# A helical minibinder against a TH1 domain-containing protein

The starting design, a 63-residue minibinder, laid two of its three helices against a helix and neighboring strands of its target, a TH1 domain-containing protein. All structures and binding outcomes here were predicted by computation, not measured.

Target sequence: MAVIGENRGWLNNIEGSPRLFLLTKNNFVLADQKTGQVKASVPLPDLTSVSVSTQSDGFFALKLKEGSASAAKGDFLLNSEHLIEIITKLHRTWTTAADKDQINIDISDEFLVQFKQDKVCVKFIQGGPKNGTSAACKRKNNRLLEVSVPSSP

Starting binder: SLLERYVNRVALQIFKEFVLKFKNKSKFLNLLEDFREKAKNSSDPEKAVKEFRSKLEYLIEQQ

Folding the sequences together gives this model.
Amino acid sequence: MAVIGENRGWLNNIEGSPRLFLLTKNNFVLADQKTGQVKASVPLPDLTSVSVSTQSDGFFALKLKEGSASAAKGDFLLNSEHLIEIITKLHRTWTTAADKDQINIDISDEFLVQFKQDKVCVKFIQGGPKNGTSAACKRKNNRLLEVSVPSSP
Amino acid sequence: SLLERYVNRVALQIFKEFVLKFKNKSKFLNLLEDFREKAKNSSDPEKAVKEFRSKLEYLIEQQ
């Protein structure tokens, strides 16, 4: 089991929350970083694709198979400076658990995620806070989430 | 550490530039993780990055 801390996750809320990412042989798990409360436990075969932002250093989405039991929770938008470690370990474990060669990976400055009943377009734009340590998320409407990313390292 | 942050940032840039160019993404991801680990201990991390990019370009040409 791998445990990766210092992540932020958007599960049906406007503000990202600190999350632990846990990876077992058969599931990935998102837990509250402070309390350890499990917020989601997803069988790896329910994961279909990973989308990664061209415009940021750490935003990605884990997208679920439509019609799966896990899909009722929606997709997961994550931000992590451990993105490479997460994707590498996830892909390695996923290929075994799903009995497939490769997960679909998409690189884009916008992607669709399911939040509750809504398919939300997540758009990444330059021009976040001048200090550059946090992205700002603004829900413009039920179909659009704008993420303003810092322009610096 | 500053070296770890530099290597992780460069690794993410390399991931975004190359992952879709590799037919075998598992091979690419394994090469990238190996690079990340080795570069964090390198006496010349900028040279390590340059050599790794050249290796990836060569491998893409051969596939």
């Amino acid at each position: 089991m791998a445990v990766i801390g210092e992540n932020r996750g958007w599960l049906n809320n406007i503000e990202g929350s600190p999350r632990l990412f846990l990876l077992t042989k058969n599931n990935f798990v998102l837990a509250d970083q402070k309390t350890g409360q499990v917020k989601a436990s997803v069988p790896l075969p329910d994961l279909t694709s990973v989308s990664v932002s061209t415009q940021s250093d750490g935003f990605f989405a884990l997208k679920l198979k439509e019609g799966s039991a896990s899909a009722a929770k929606g997709d997961f938008l994550l931000n992590s400076e451990h993105l490479i470690e997460i994707i590498t370990k996830l892909h390695r474990t996923w290929t075994t658990a799903a009995d497939k060669d490769q997960i679909n990976i998409d690189i884009s400055d916008e992607f669709l995620v399911q939040f509750k009943q809504d398919k939300v377009c997540v758009k990444f734009i330059q021009g976040g806070p001048k200090n550059g340590t946090s992205a700002a998320c603004k829900r413009k409407n039920n179909r659009l989430l704008e993420v303003s990313v810092p322009s610096s390292p | 550490s500053l070296l770890e942050r530099y290597v992780n940032r460069v690794a993410l840039q390399i991931f975004k530039e190359f992952v879709l160019k590799f037919k075998n993404k598992s091979k690419f991801l394994n090469l990238l993780e190996d690079f990340r680990e080795k570069a964090k201990n390198s006496s010349d991390p900028e040279k390590a990055v340059k050599e790794f990019r050249s290796k990836l370009e060569y491998l893409i040409e051969q596939q």

From the binder's first helix, Leu12, Phe15, Val19 and Leu20 covered a hydrophobic patch that included target Val52, Ile84, Ile105 and Ile107. From its second, Leu29 and Leu32 rested on the target helix, while Ser26 and Asn30 hydrogen-bonded to target His91 and Arg92.

## Round 1

Phe15Ile/Ser26Lys was strongly disfavored by the calculation. Binder Phe15 had spanned target Val52, Ile84 and Ile87, but the smaller isoleucine reached only Ile84. Lysine leaned on target His91 without serine's hydrogen bond, and the binder shifted. Either loss could have mattered.

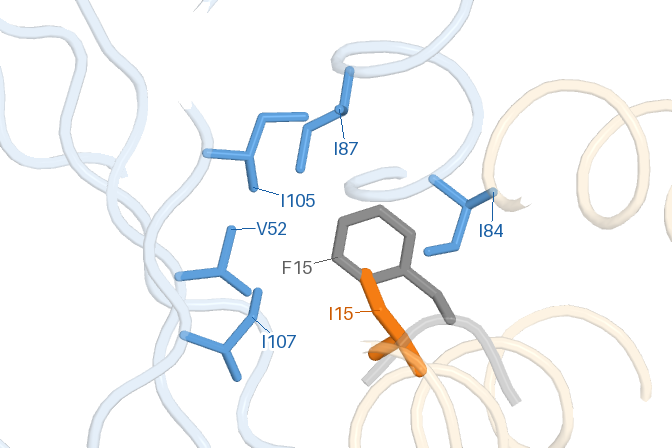
Phe15Ile, with the old side chain gray, the new one orange, and target residues including Val52, Ile84 and Ile87 blue. Dashes in these pictures mark polar contacts in a single prediction; only those that persist from model to model count as bonds in the text.

## Round 2

Leu20Ile/Leu29His was heavily disfavored. The binder's leucines had rested on target Ile107 and His91, respectively. The variant could not be placed reliably, so poorer hydrophobic packing is only a guess at the cause.

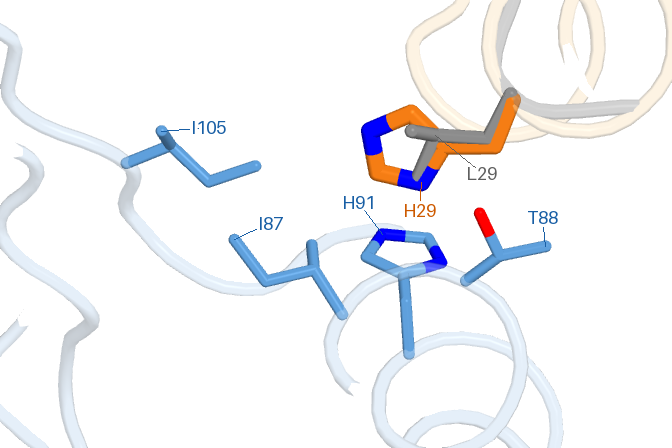
Leu29His laid onto the earlier pose, near target Ile87, His91 and Ile105.

## Round 3

Asn8Asp/Leu12Asn was favored by the calculation and became the working design. Binder Leu12 had touched target Asp57, Leu83 and Ile84; asparagine kept only Ile84. Position 8, previously without a steady partner, now put a negative charge near target Glu85. Neither change explains the gain, although binder Leu29 and Leu32 added packing against target Ile105 and Thr88.

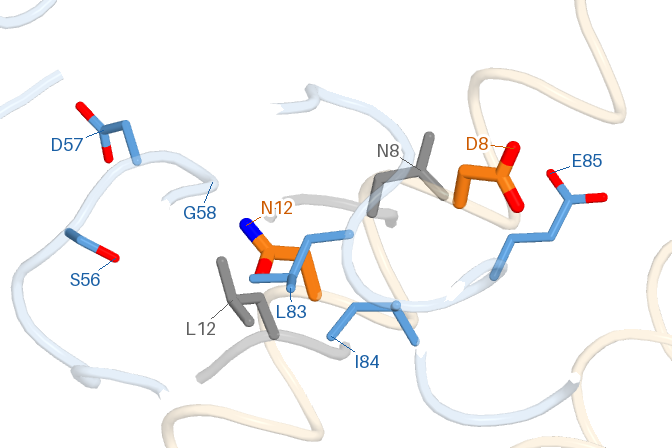
Asn8Asp/Leu12Asn beside target Asp57, Leu83, Ile84 and Glu85.

## Round 4

With Asp34Tyr/Glu37Gln, the design was disfavored. Binder Asp34 had formed a salt bridge with target Arg92, and Glu37 had grazed target Lys89. Neither neutral replacement held a contact, suggesting that this basic stretch prefers acidic partners.

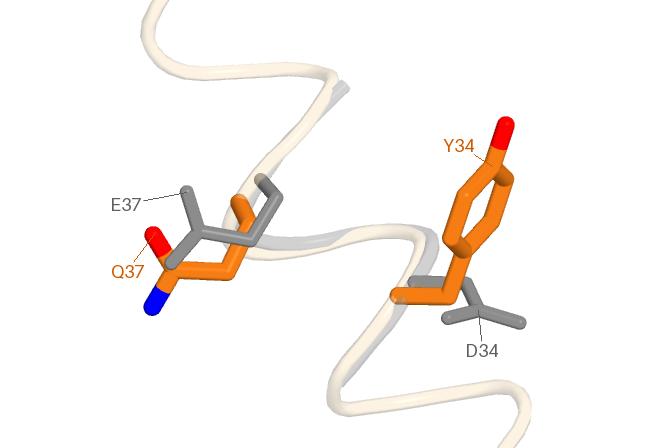
Asp34Tyr/Glu37Gln, with the old binder laid onto the new pose and no target residue close enough to draw.

## Round 5

Lys16Gln/Leu29Gln came out strongly disfavored. Binder Lys16 had only brushed target Thr54 and Ser56, whereas Leu29 had nestled among target Ile87, His91 and Ile105. As in round 2, a polar residue at 29 came with no dependable placement, hinting that this site needs a hydrophobic side chain.

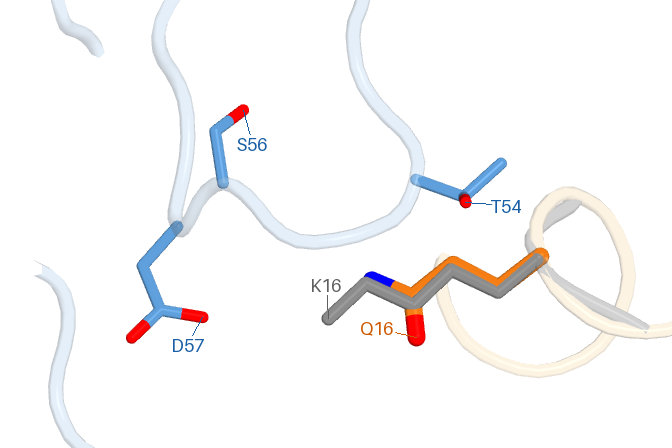
Lys16Gln laid onto the earlier pose, near target Thr54, Ser56 and Asp57.

## Round 6

Leu32Pro/Asp34Asn was disfavored by a wide margin. Proline kept the leucine's contact with target Ile84 but lost Thr88, and asparagine gave up the salt bridge to target Arg92. Lacking a backbone amide hydrogen, proline may also have disturbed the binder's second helix.

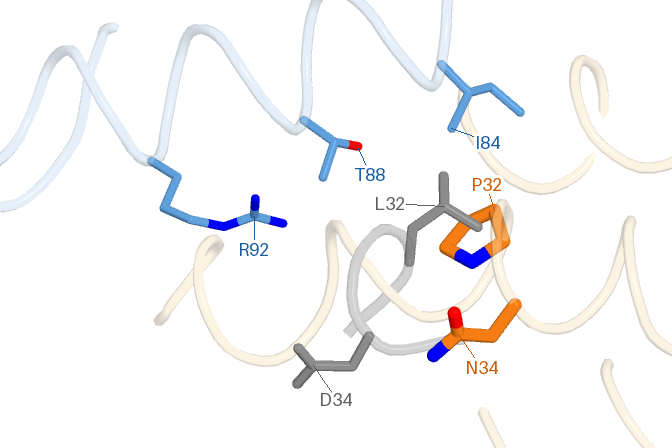
Leu32Pro/Asp34Asn opposite target Ile84, Thr88 and Arg92.

## Round 7

Next came Ala11Trp/Glu33Tyr, which the calculation disfavored. Tryptophan covered target Ile84, Glu85 and Thr88, where alanine had hardly reached, but binder Asn12 and Leu32 came off Ile84. Tyrosine retained the glutamate's packing without its hydrogen bond to target Thr88. The added bulk may have displaced useful contacts.

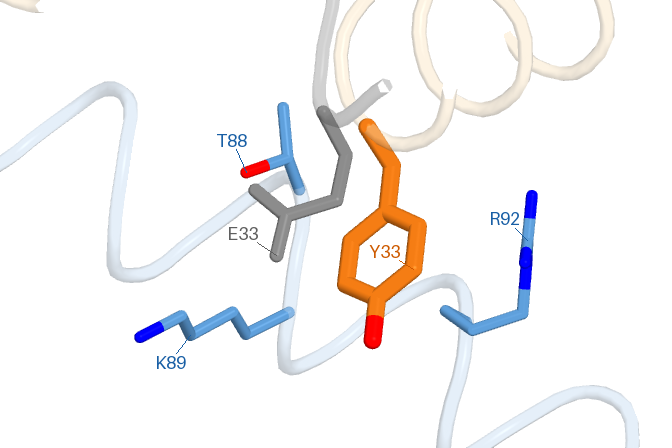
Glu33Tyr against target Thr88, Lys89 and Arg92.

## Round 8

Ser26Asn/Asn30Thr was disfavored relative to the working design. Both new side chains still hydrogen-bonded to their target partners, His91 and Arg92, but the backbone bonds from both binder positions disappeared. The second helix may have sat less snugly.

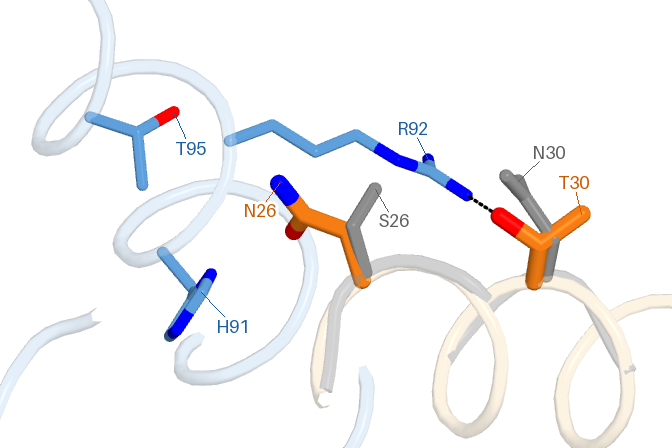
Ser26Asn/Asn30Thr near target His91, Arg92 and Thr95, with the old binder laid onto the new pose.

## Round 9

Ala11Tyr/Arg36Thr proved strongly disfavored. Binder Arg36 had lain against target Glu85 and formed a salt bridge with it; threonine, probably too short, made no lasting contact. Tyrosine settled on target Ile84, while binder Leu32 lost both that residue and target Thr88.

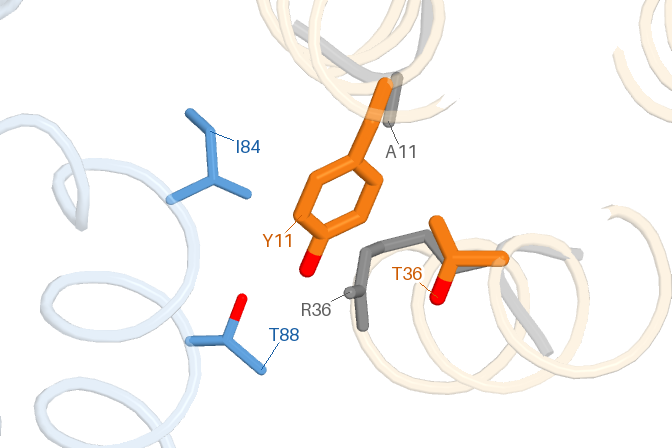
Ala11Tyr/Arg36Thr near target Ile84 and Thr88, with the old binder laid onto the new pose.

## Round 10

Asn12Gln/Asp34Glu was disfavored by the calculation. Each side chain grew by one methylene. Glutamine added target Leu83 to the existing Ile84 contact, but glutamate lost the salt bridge to target Arg92. That pairing apparently depended on geometry as well as charge.

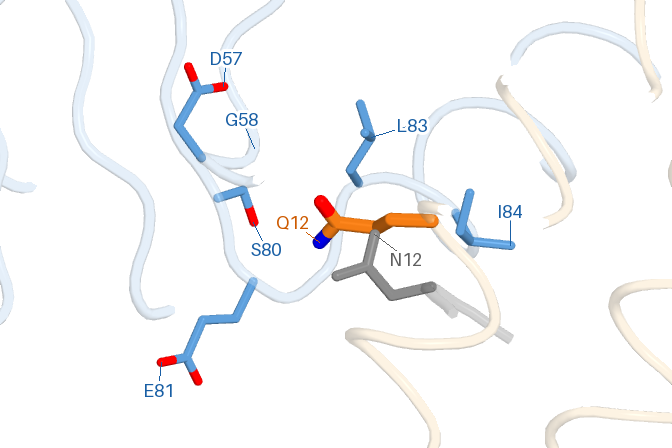
Asn12Gln beside target Asp57, Leu83 and Ile84.

## Round 11

The pair Leu20Glu/Lys25Ile was disfavored. Glutamate stayed on target Ile107, and isoleucine lay against target Ile105, which lysine had only skimmed. No lost contact explains the result, though placing a charge against a hydrophobic surface may have been costly.

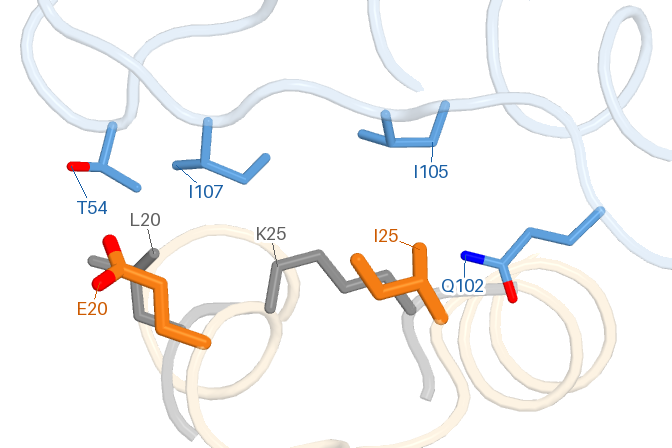
Leu20Glu/Lys25Ile near target Gln102, Ile105 and Ile107.

## Round 12

Leu3Thr/Val19Tyr was favored, and both mutations were carried forward. Binder Val19 had reached only target Ile107, while the tyrosine ring spanned Ile105 and Ile107. Binder Asn12 and Lys16 also gained hydrogen bonds to the target backbone at Asp57 and Gln55. Position 3 had no steady target contact before or after, making tyrosine the likelier contributor, though it was not tested alone.

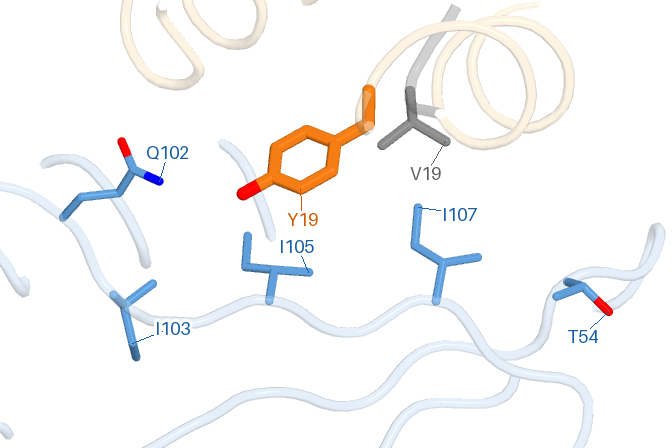
Val19Tyr beside target Ile103, Ile105 and Ile107.

## Round 13

Asn12Glu/Lys25Pro was disfavored against the new working design. Binder Asn12 had hydrogen-bonded to the backbone of target Ser56 and Asp57. Glutamate, which lacks the amide's donor group, lost those bonds and lay on target Leu83 and Ile84. Proline kept the lysine's contact with target Gln102.

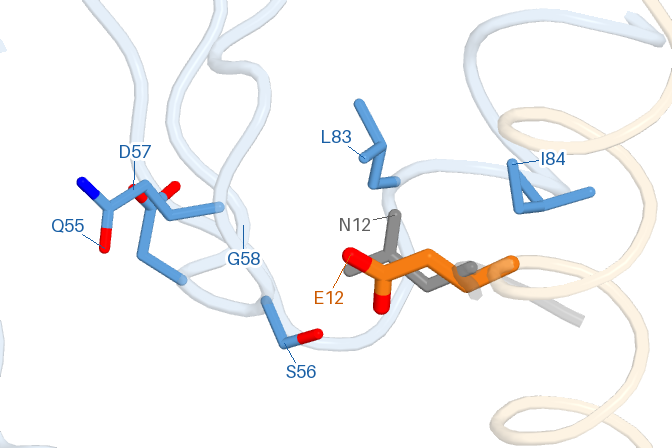
Asn12Glu among target Ser56, Asp57, Leu83 and Ile84.

## Round 14

Arg36Met/Ile60Val was favored by the calculation and joined the working design. Methionine preserved the arginine's packing on target Ile84 and Glu85 without holding a positive charge near target Lys89, plausibly relieving repulsion. Binder Asp8 also gained a hydrogen bond to target His82. Position 60 stayed off the interface, though an indirect effect remains possible.

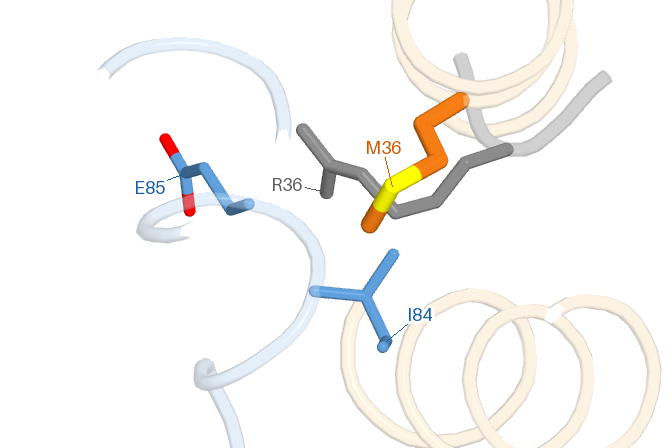
Arg36Met against target Ile84 and Glu85.

## Round 15

Asn24His/Ser26Asn was neither favored nor disfavored, so the working design stood. Histidine lost a glancing contact with target Gln102. Binder position 26 kept its backbone bond to Gln102 but lost hydrogen bonds to target His91 and Asp101. Renewed packing of binder Leu29 on target Ile105 may have compensated.

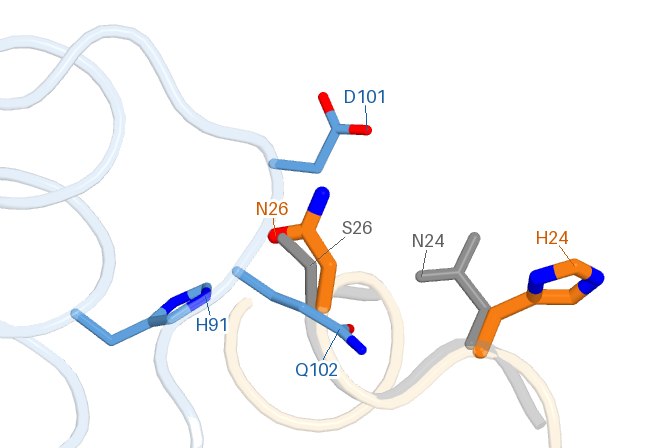
Asn24His/Ser26Asn near target His91, Asp101 and Gln102.

## Round 16

Asn12Arg/Leu32Trp was disfavored. Arginine hydrogen-bonded to the target backbone at Ser56 and Glu81 instead of Ser56 and Asp57, while tryptophan kept target Ile84 but lost Thr88. The binder shifted, perhaps to accommodate the larger side chains, and its Asp8 left target His82. New contacts near the target's C-terminus evidently did not compensate.

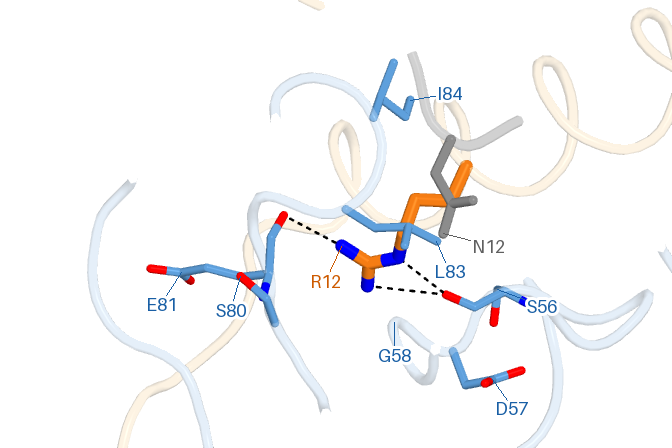
Asn12Arg among target Ser56, Asp57, Glu81 and Ile84.

## Round 17

Tyr19Phe/Leu32Ile left the prediction essentially unchanged and was not kept. Phenylalanine covered target Ile105 and Ile107 as tyrosine had, suggesting that the ring mattered more than the hydroxyl. Isoleucine held target Ile84 but let go of Thr88.

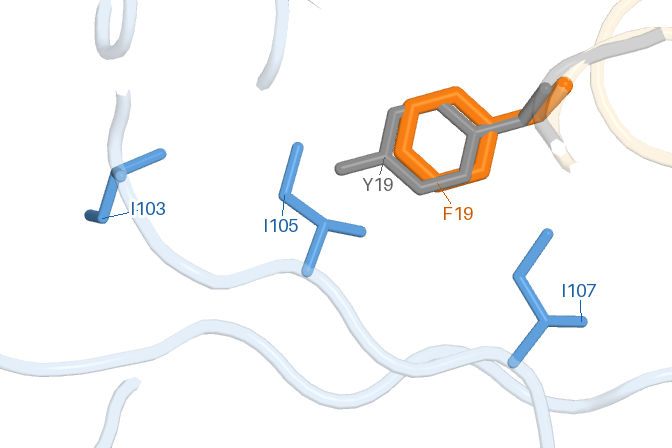
Tyr19Phe beside target Ile103, Ile105 and Ile107.

## What this target wants from a binder

The best design came from round 14 and carried Leu3Thr/Asn8Asp/Leu12Asn/Val19Tyr/Arg36Met/Ile60Val. The calculation strongly favored it over the start and predicted its interface with confidence.

Final binder: SLTERYVDRVANQIFKEFYLKFKNKSKFLNLLEDFMEKAKNSSDPEKAVKEFRSKLEYLVEQQ

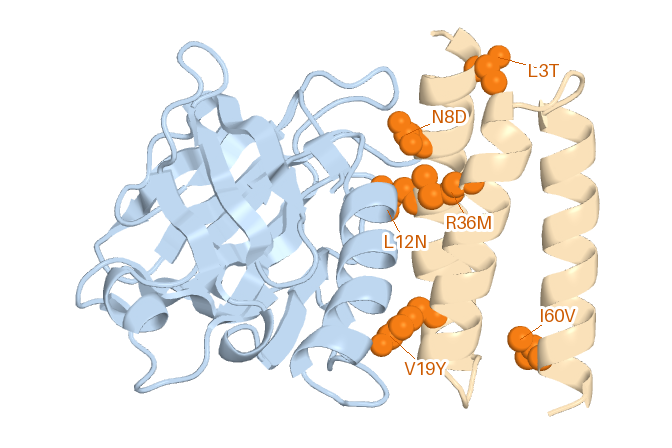
The final complex, with the target pale blue, the binder pale orange and the mutated side chains as orange spheres.

Because mutations came in pairs, preferences at single positions remain inferences. The predictions favor a hydrophobic center on the binder: aromatic rings at 15 and 19 over target Val52, Ile84, Ile105 and Ile107, leucine at 29, leucine or isoleucine at 32, and a long, uncharged methionine at 36.

Around that center, they favor binder Asn12 and Lys16 bonding to the target backbone between Ser53 and Asp57, and a small polar residue at 26 near target His91 and Gln102. They also favor acids at binder positions 33, 34 and 37 facing target Lys89 and Arg92, with aspartate specifically at 34.

The predictions argue against bulky rings at binder position 11, longer side chains at 12, polar residues at 29, proline at 32, and a short side chain at 36.